The target was a bacterial RNA-binding protein, or possibly one domain of it. The site was a largely helical surface on which methionines and other nonpolar side chains lay among polar and charged ones.

Target sequence: MVELEKVLLNLVTPMVEEANSLDVRQMPSLNENEIILYVYAKSEDVARLIGRQGSMASALRQMMSIASRIEDKKITIKFETLTL

The binder was a nanobody of 115 residues. Residues are numbered sequentially along each chain, without an antibody numbering scheme.

Starting nanobody: QVQLQESGGGLVQPGGSLRLSCAASGSISSFLAIGWYRQPPGKQREWVATILSSGNTVYADSVKGRFAISRDNAKNTVYLQMNDLKPEDTAVYYCNAVSIWSQSWGQGTQVTVSS

Here is the predicted structure of the unmutated complex.
């Protein structure tokens, strides 16, 4: 659990301008076959992390699945702005 | 703390090719991911490509089909082969290595695409 949040934080840190505003949290899921991670960042960094047509977000999910060695669960990554 | 050093940048004409190297002071097989990032003049840094510990590669849409990331574990080096270079590829290119606990940046290498 702590490792998942840390891994995702380390993957996204080089991709953002305001790394000190980043926060990554795993949220509860009712489905034991699902892992939900939230990335909080400033709005411009959220847009960067999603990318055109979600291409960056898709790449991050792929990296997270492989880097964490979790292949038997669905990993969902959600992005939220700190100003919400 | 692993140190990273980029090399291979320079001035190239449009349509040309360059190969960048990112040499690590330790074993690269222990990292989760090693990636290339670039900062064009007057713009924010953007992601270019990543090679995962599995060997799988992922690319930004803007470079797919033109750039190829690879690694040589014996030399502890990651490469970025850049083909069909365009003026828009002009930037300082940085490598970054990610582990579970930390990440490290190189100092960057300048790539300039100009006629």
């Amino acid at each position: 659990m702590v490792e998942l949040e840390k891994v995702l934080l380390n993957l996204v840190t080089p991709m953002v301008e305001e790394a000190n505003s980043l926060d990554v949290r795993q949220m509860p899921s009712l489905n034991e076959n699902e892992i939900i991670l939230y990335v909080y960042a400033k709005s411009e960094d959220v847009a960067r992390l999603i990318g055109r047509q979600g291409s960056m977000a898709s790449a991050l999910r792929q990296m997270m699945s492989i880097a964490s060695r979790i292949e038997d669960k669905k990993i969902t990554i959600k992005f939220e702005t700190l100003t919400l | 703390q692993v140190q990273l050093q980029e090399s291979g940048g320079g001035l190239v004409q449009p349509g040309g090719s360059l190969r960048l190297s990112c040499a690590a002071s330790g074993s690269i097989s222990s990292f989760l991911a090693i990636g290339w990032y670039r900062q064009p003049p007057g713009k924010q840094r953007e992601w270019v490509a990543t090679i995962l510990s599995s060997g799988n590669t992922v690319y930004a849409d803007s470079v797919k089909g033109r750039f190829a990331i690879s690694r040589d574990n014996a030399k502890n080096t990651v490469y970025l082969q850049m083909n069909d270079l365009k003026p828009e590829d002009t930037a300082v290119y940085y490598c970054n290595a990610v582990s579970i606990w930390s990440q490290s940046w190189g100092q960057g290498t300048q790539v300039t695409v100009s006629s």

All structures and effects on binding described here were computed rather than measured, and they may be mistaken.

In the starting model, the nanobody's CDR3 lay against V7, N10, L11 and P14 of the target. CDR2 covered the target's A59, M63 and I66, while L32 in CDR1 met the target's A67. Framework residues added packing against the target's P14, M15 and M56. Each step mutated the baseline, meaning the best design so far, and was judged against it.

## Step 1: Positions 32 and 58

L32→E/V58→M made predicted binding weaker. The nanobody's L32 had rested on the target's A67, and V58 in CDR2 on the target's A59, but the variant could not be placed reliably on the target. A charged glutamate may have suited this nonpolar surface poorly, although its effect could not be separated from that of the longer side chain at 58. Neither mutation was kept.

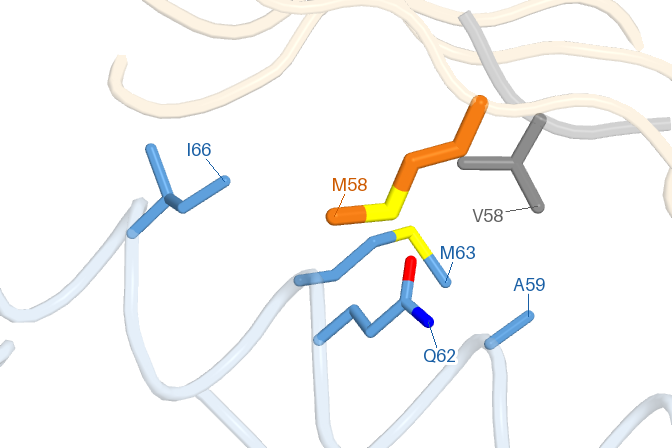
V58→M is shown near target residues A59, Q62, M63 and I66, with the old side chain in gray, the new one in orange and the target's residues in blue. These views use one predicted model apiece and draw its polar contacts as dashes; a bond that most other predictions lack is treated as absent in the text.

## Step 2: Positions 54 and 100

With S54→N/I100→L, the modelled interaction got stronger. In CDR2, serine had only grazed the target's I66, whereas the longer asparagine packed against it. In CDR3, leucine retained the backbone hydrogen bond to the target's N10 but lost isoleucine's packing on the target's V7. The added reach at 54 offered a possible explanation, but neither mutation was tested alone. Both entered the baseline.

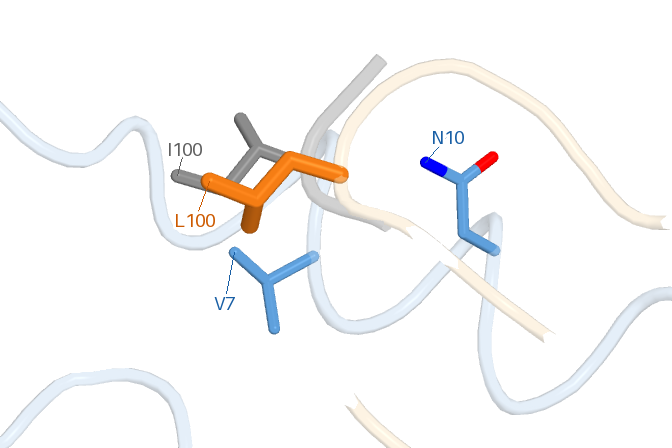
I100→L is shown beside target residues V7 and N10.

## Step 3: Positions 32 and 96

The predicted effect of L32→M/N96→L was negative. In the baseline, L32 touched the target's A67, and N96 in CDR3 lay against the target's P14. No dependable binding pose emerged for the variant. Both replacements were hydrophobic, so nonpolar character alone was evidently insufficient, though the responsible mutation could not be identified. The pair was discarded.

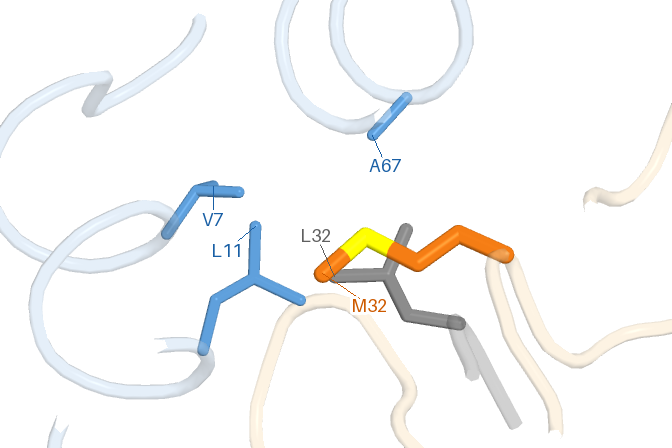
L32→M is shown with target residues V7, L11 and A67.

## Step 4: Position 100

L100→F left predicted binding about the same. Leucine had made a backbone hydrogen bond to the target's N10, while phenylalanine only brushed the target's V7, N10, A67 and R69. This part of CDR3 seemed to have room for an aromatic ring without offering it a snug fit. Leucine stayed.

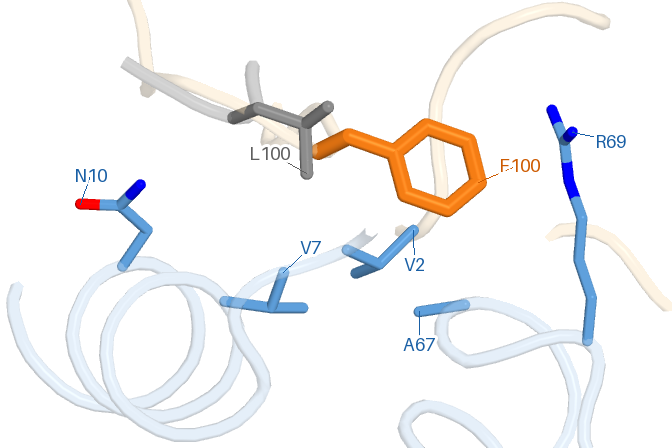
L100→F is shown among target residues V2, V7, N10, A67 and R69.

## Step 5: Position 52

The L52→F variant was expected to be a much stronger binder. Leucine in CDR2 had packed against the target's M63 and I66. Phenylalanine instead lay against M56, A59, L60 and M63, a nonpolar stretch of target helix. Flexible methionine side chains can mould around an aromatic ring, and the broader hydrophobic fit probably contributed to the gain.

Contacts shifted elsewhere too. The nanobody's W47 gained packing on the target's M15 and R48, and its N54 formed a hydrogen bond to the target's Q62. Meanwhile L32 lost its packing on the target's A67, and framework Q44 lost contacts with the target's E17 and R48. The benefit may therefore have come partly from a reseating of the whole nanobody. F52 was carried forward.

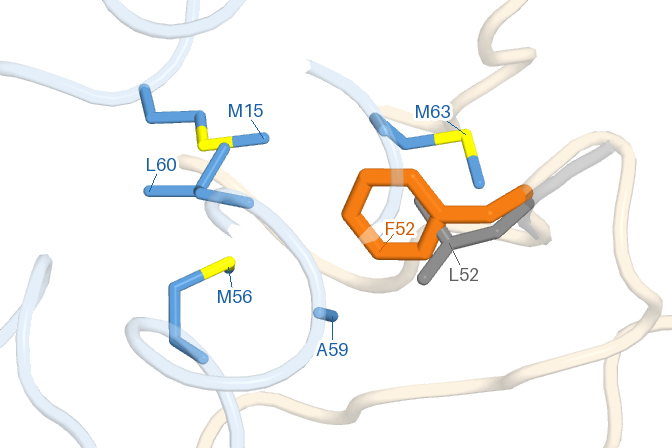
L52→F is shown with target residues M15, M56, A59, L60 and M63, with the old binder laid onto the new pose.

## Step 6: Position 103

Q103→E scored far below the baseline in predicted binding. This CDR3 glutamine had made only glancing contact with the target's N10, T13 and P14, yet the variant had no reliable pose. Glutamate is almost the same size but carries a negative charge, which none of those target residues could balance. That may have been the cost, although such light contacts hardly explained its size. Glutamine was retained.

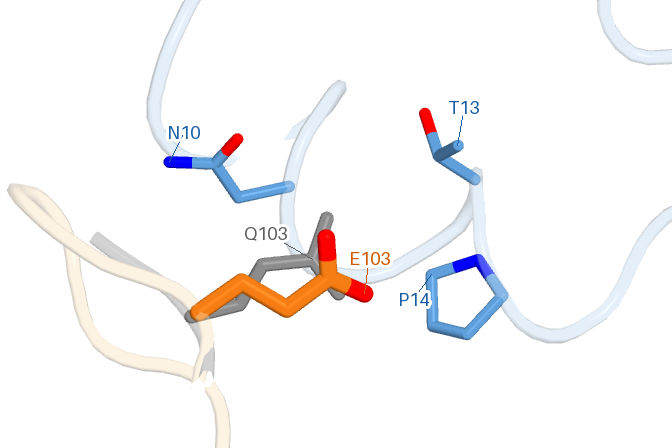
Q103→E is shown near target residues N10, T13 and P14, with the variant laid onto the earlier design's pose.

## Step 7: Positions 50 and 54

Predicted binding was much weaker after T50→R/N54→D. In CDR2, T50 had packed on the target's M15, while N54 had hydrogen-bonded to the target's Q62 and rested on M63. The variant's position on the target was uncertain. Arginine brought bulk and charge beside a methionine, and aspartate exchanged a hydrogen-bond donor for a negative charge. Either could have disrupted the interface, and both were dropped.

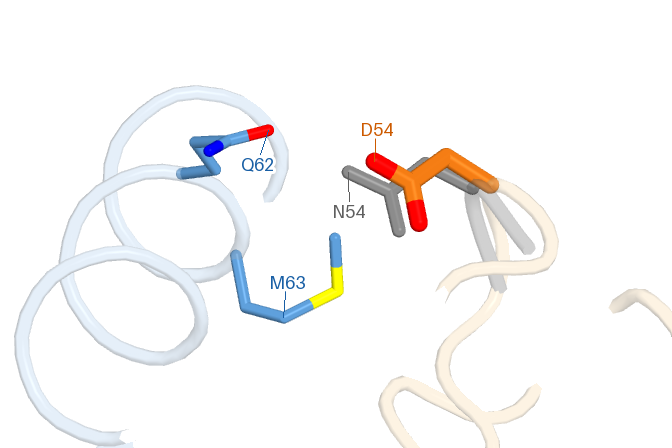
N54→D is shown beside target residues Q62 and M63, with the variant laid onto the earlier design's pose.

## Step 8: Position 100

For L100→D, the predicted effect was negative. Since step 5, L100 had packed against the target's V7 and A67. Aspartate gave up that packing and made a backbone hydrogen bond to the target's N10. The nanobody's W101 also lost contact with the target's V2, although L32 regained the target's A67. A short, charged side chain was probably a poor substitute on this nonpolar patch, and the baseline stood.

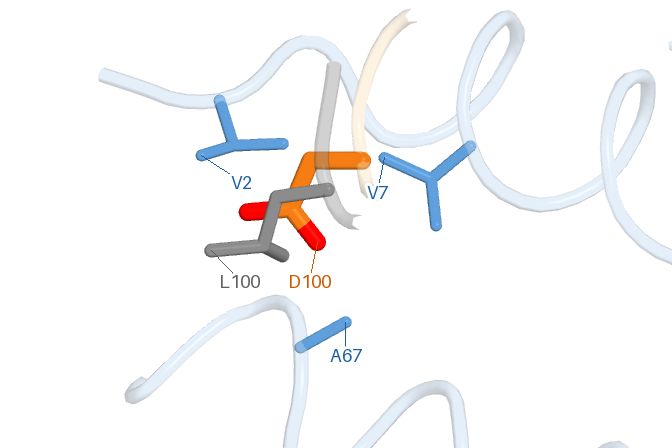
L100→D is shown with target residues V2, V7 and A67.

## Step 9: Position 100

L100→G gave a weaker modelled interaction. Like aspartate, glycine made the backbone hydrogen bond to the target's N10 and lost the packing on the target's V7 and A67. Because glycine has no charge, the two results together suggested that removing hydrophobic bulk was costly in itself. This agreed with the earlier tolerance of phenylalanine. Leucine again remained.

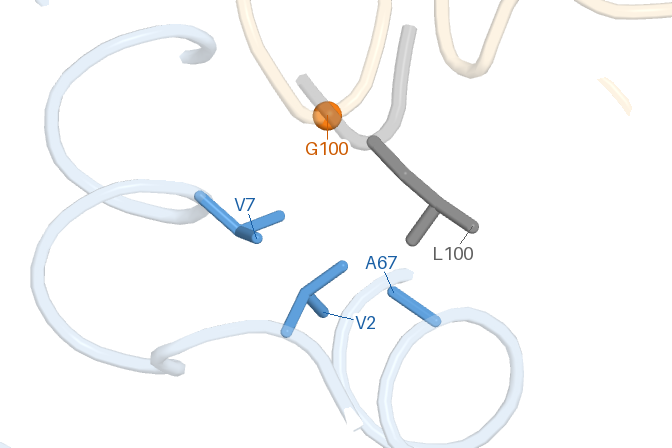
L100→G is shown with target residues V2, V7 and A67.

## Step 10: Positions 32 and 98

The L32→M/V98→I variant was expected to be a far weaker binder. L32 had only skimmed the target's V7, L11 and M63, and methionine packed against all of them. In CDR3, isoleucine preserved valine's contacts with the target's N10 and L11 and also reached P14. The contacts thus did not explain the loss, and showed that more packing need not mean a better prediction. Neither mutation was adopted.

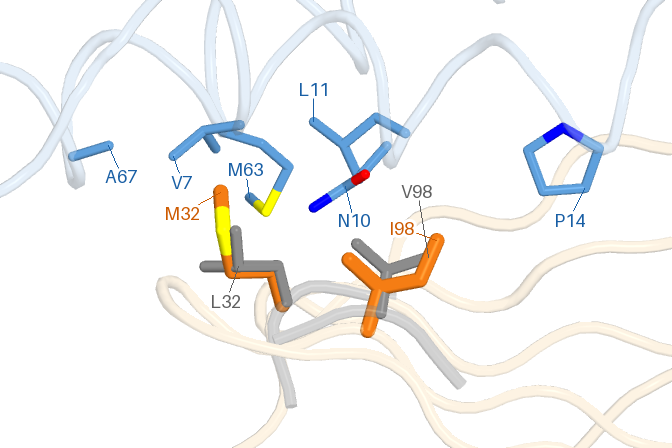
L32→M/V98→I is shown with target residues V7, N10, L11, P14, M63 and A67.

## Step 11: Position 32

L32→I made predicted binding much weaker. Isoleucine packed on the target's L11 and M63, which leucine had touched only lightly, while the nanobody's W47 lost its contact with the target's R48. The two side chains are equal in size, but isoleucine branches closer to the backbone. That shape may have disturbed CDR1 or its seating, though the contacts gave no clear cause. Leucine was kept.

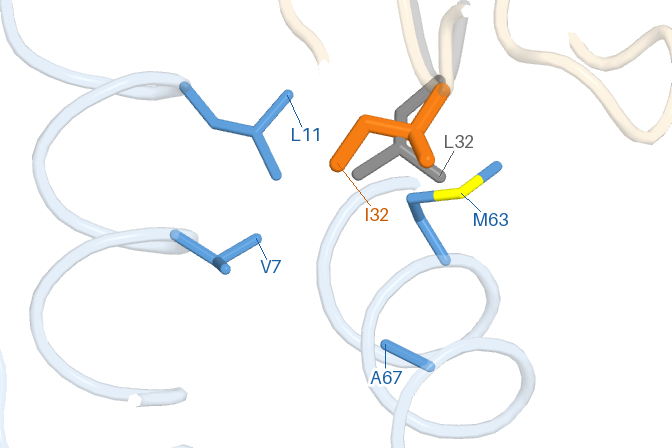
L32→I is shown with target residues V7, L11, M63 and A67.

## Step 12: Position 32

On its own, L32→E had a strongly negative predicted effect. Leucine's light contacts with the target's V7, L11 and M63 gave way to a model with no trustworthy pose. Burying a carboxylate among such side chains would strip away its water without supplying a partner. This plausibly contributed to the result of step 1 as well. The baseline was unchanged.

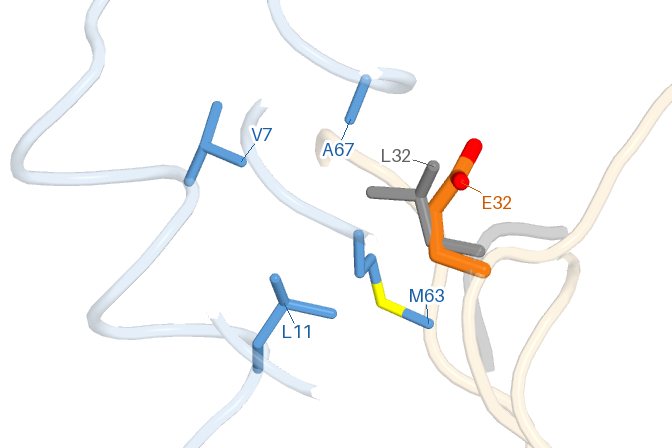
L32→E is shown with target residues V7, L11, M63 and A67.

## Step 13: Position 53

S53→V scored above the baseline in predicted binding. Serine in CDR2 had been at the margin of the target's M63 and I66, and valine packed directly on M63. The nanobody's L32 also settled against the target's L11, while F52 lost contact with the target's L60. Replacing a small polar group with a compact hydrophobic one probably covered the methionine better. V53 joined the baseline.

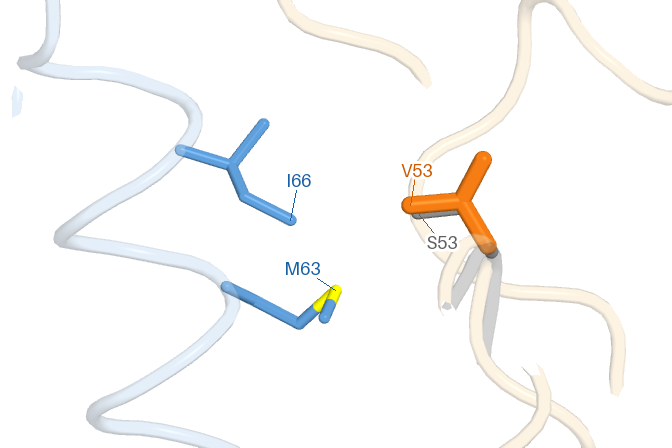
S53→V is shown beside target residues M63 and I66.

## Step 14: Positions 32 and 96

The modelled interaction got much weaker with L32→F/N96→S. L32 had packed on the target's L11 and M63, and N96 on the target's P14, but the variant found no convincing pose. The ring may have crowded position 32, or the shorter serine may have left a gap beside the proline. The pair could not distinguish these possibilities and was set aside.

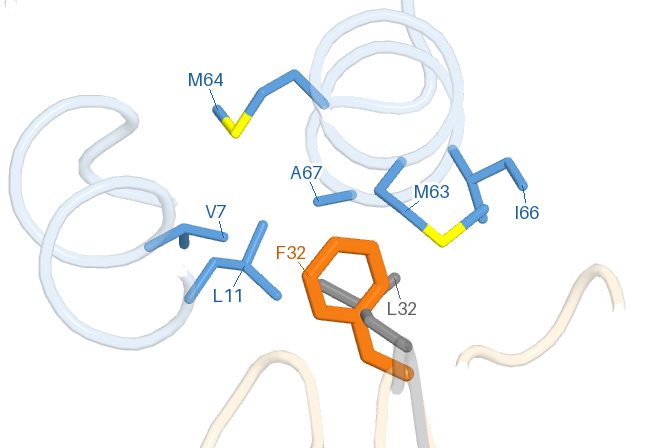
L32→F is shown among target residues V7, L11, M63, M64, I66 and A67.

## Step 15: Position 103

Q103→I produced essentially no change in predicted binding. Isoleucine packed on the target's N10 and P14, which glutamine had merely grazed. The nanobody's T50 gained contact with the target's M15, but Y37 lost its own, and D61 lost packing on the target's R52. These shifts may have cancelled out. Alongside step 6, the result suggested that this position tolerated a neutral replacement better than a negative one. Glutamine stayed.

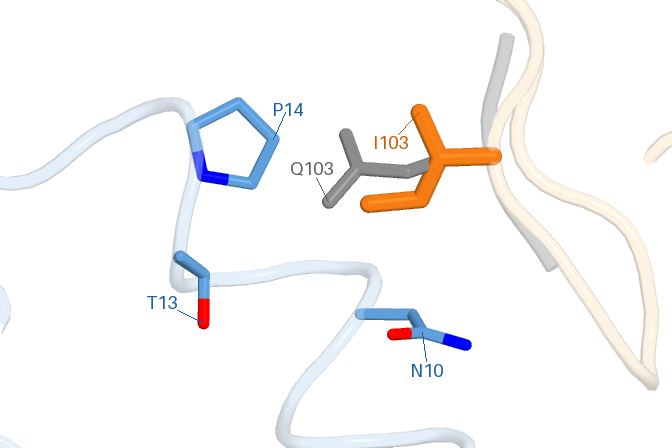
Q103→I is shown near target residues N10, T13 and P14.

## Step 16: Position 32

With L32→N, the nanobody was expected to be a much weaker binder. Leucine had lain against the target's L11 and M63, whereas the asparagine variant could not be positioned with confidence. Asparagine resembles leucine in outline but is polar, so a similar shape without hydrophobic character appeared inadequate. The mutation was not kept.

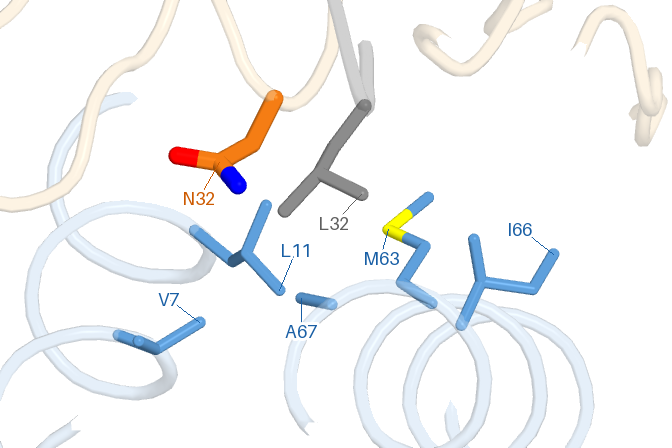
L32→N is shown with target residues V7, L11, M63, I66 and A67.

## Step 17: Positions 53 and 98

V53→D/V98→N fell far below the baseline in predicted binding. V53 had covered the target's M63, and V98 the target's N10 and L11. With both replaced, the model gave no reliable arrangement of the complex. Polar groups probably suited these mostly nonpolar surfaces poorly, although the share of each mutation was unknown. Both valines were retained.

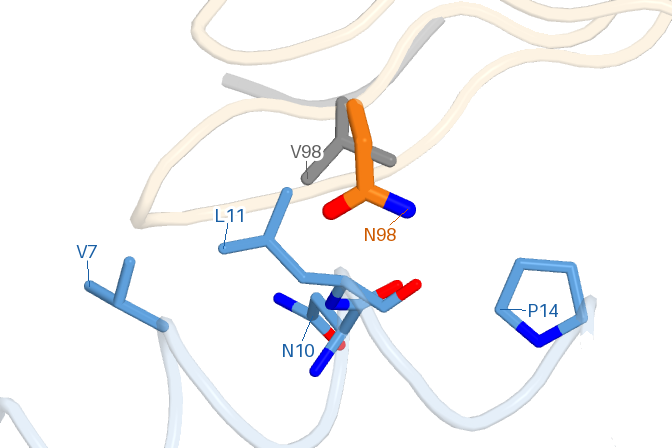
V98→N is shown with target residues V7, N10, L11 and P14, with the variant laid onto the earlier design's pose.

## Step 18: Position 32

L32→I, now in the presence of V53, had a large negative predicted effect. Leucine had packed on the target's L11 and M63, but isoleucine kept only L11. Elsewhere, V58 lost contact with the target's S55, and L100 with the target's V2. Isoleucine had now fared poorly in two backgrounds with different contacts, suggesting that leucine's particular shape mattered. L32 remained.

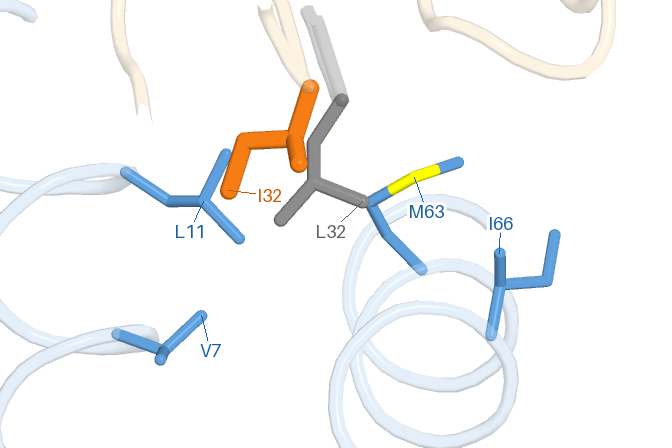
L32→I is shown with target residues V7, L11, M63 and I66.

## What the predictions favored

The best design was the baseline reached in step 13, which carried L52→F/S53→V/S54→N/I100→L. Its predicted binding was far stronger than that of the starting nanobody, and its interface was modelled with confidence.

Final nanobody: QVQLQESGGGLVQPGGSLRLSCAASGSISSFLAIGWYRQPPGKQREWVATIFVNGNTVYADSVKGRFAISRDNAKNTVYLQMNDLKPEDTAVYYCNAVSLWSQSWGQGTQVTVSS

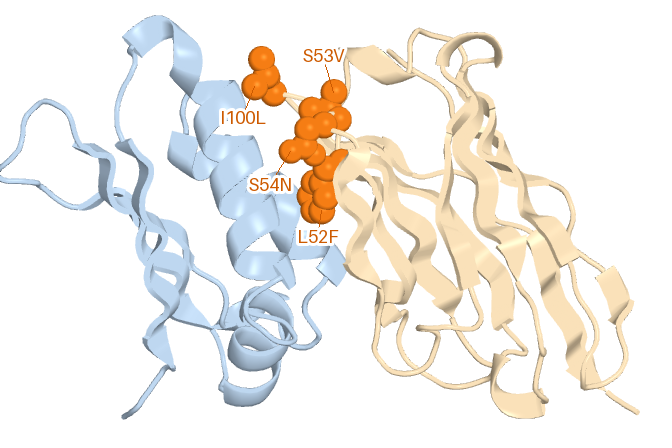
The whole final complex is shown with the target in pale blue, the binder in pale orange and the side chains that differ from the start as orange spheres.

The predictions favored hydrophobic coverage of the target's A59 and M63 by CDR2, with an aromatic ring at nanobody position 52 and a compact nonpolar side chain at 53. Beside them, a neutral N54 hydrogen-bonded to the target's Q62, though its contribution was never isolated. Position 32, facing the target's L11 and M63, favored leucine over every alternative tried. Position 100, against the target's V2 and A67, favored a sizeable hydrophobic residue, with phenylalanine about equal to leucine at the stage when it was tested.

The rest of the modelled interface came from the nanobody's V98 on the target's N10 and L11, its N96, Y37 and W105 on the target's P14, and its Y37, W47 and V58 around the target's M15 and M56. Framework Q44 hydrogen-bonded to the backbone of the target's E17, and D61 formed a salt bridge with the target's R52. None of these nanobody residues was mutated alone, so their individual requirements remained uncertain.

The predictions argued against negative charge at nanobody positions 32, 100 and 103, against removing the side chain at 100, and against even conservative changes at 32. Paired mutations that put charged or polar groups at 50 and 54, or at 53 and 98, were also disfavored. Overall, the models favored well-fitted nonpolar side chains over the target's helices, with charge placed where it had a partner.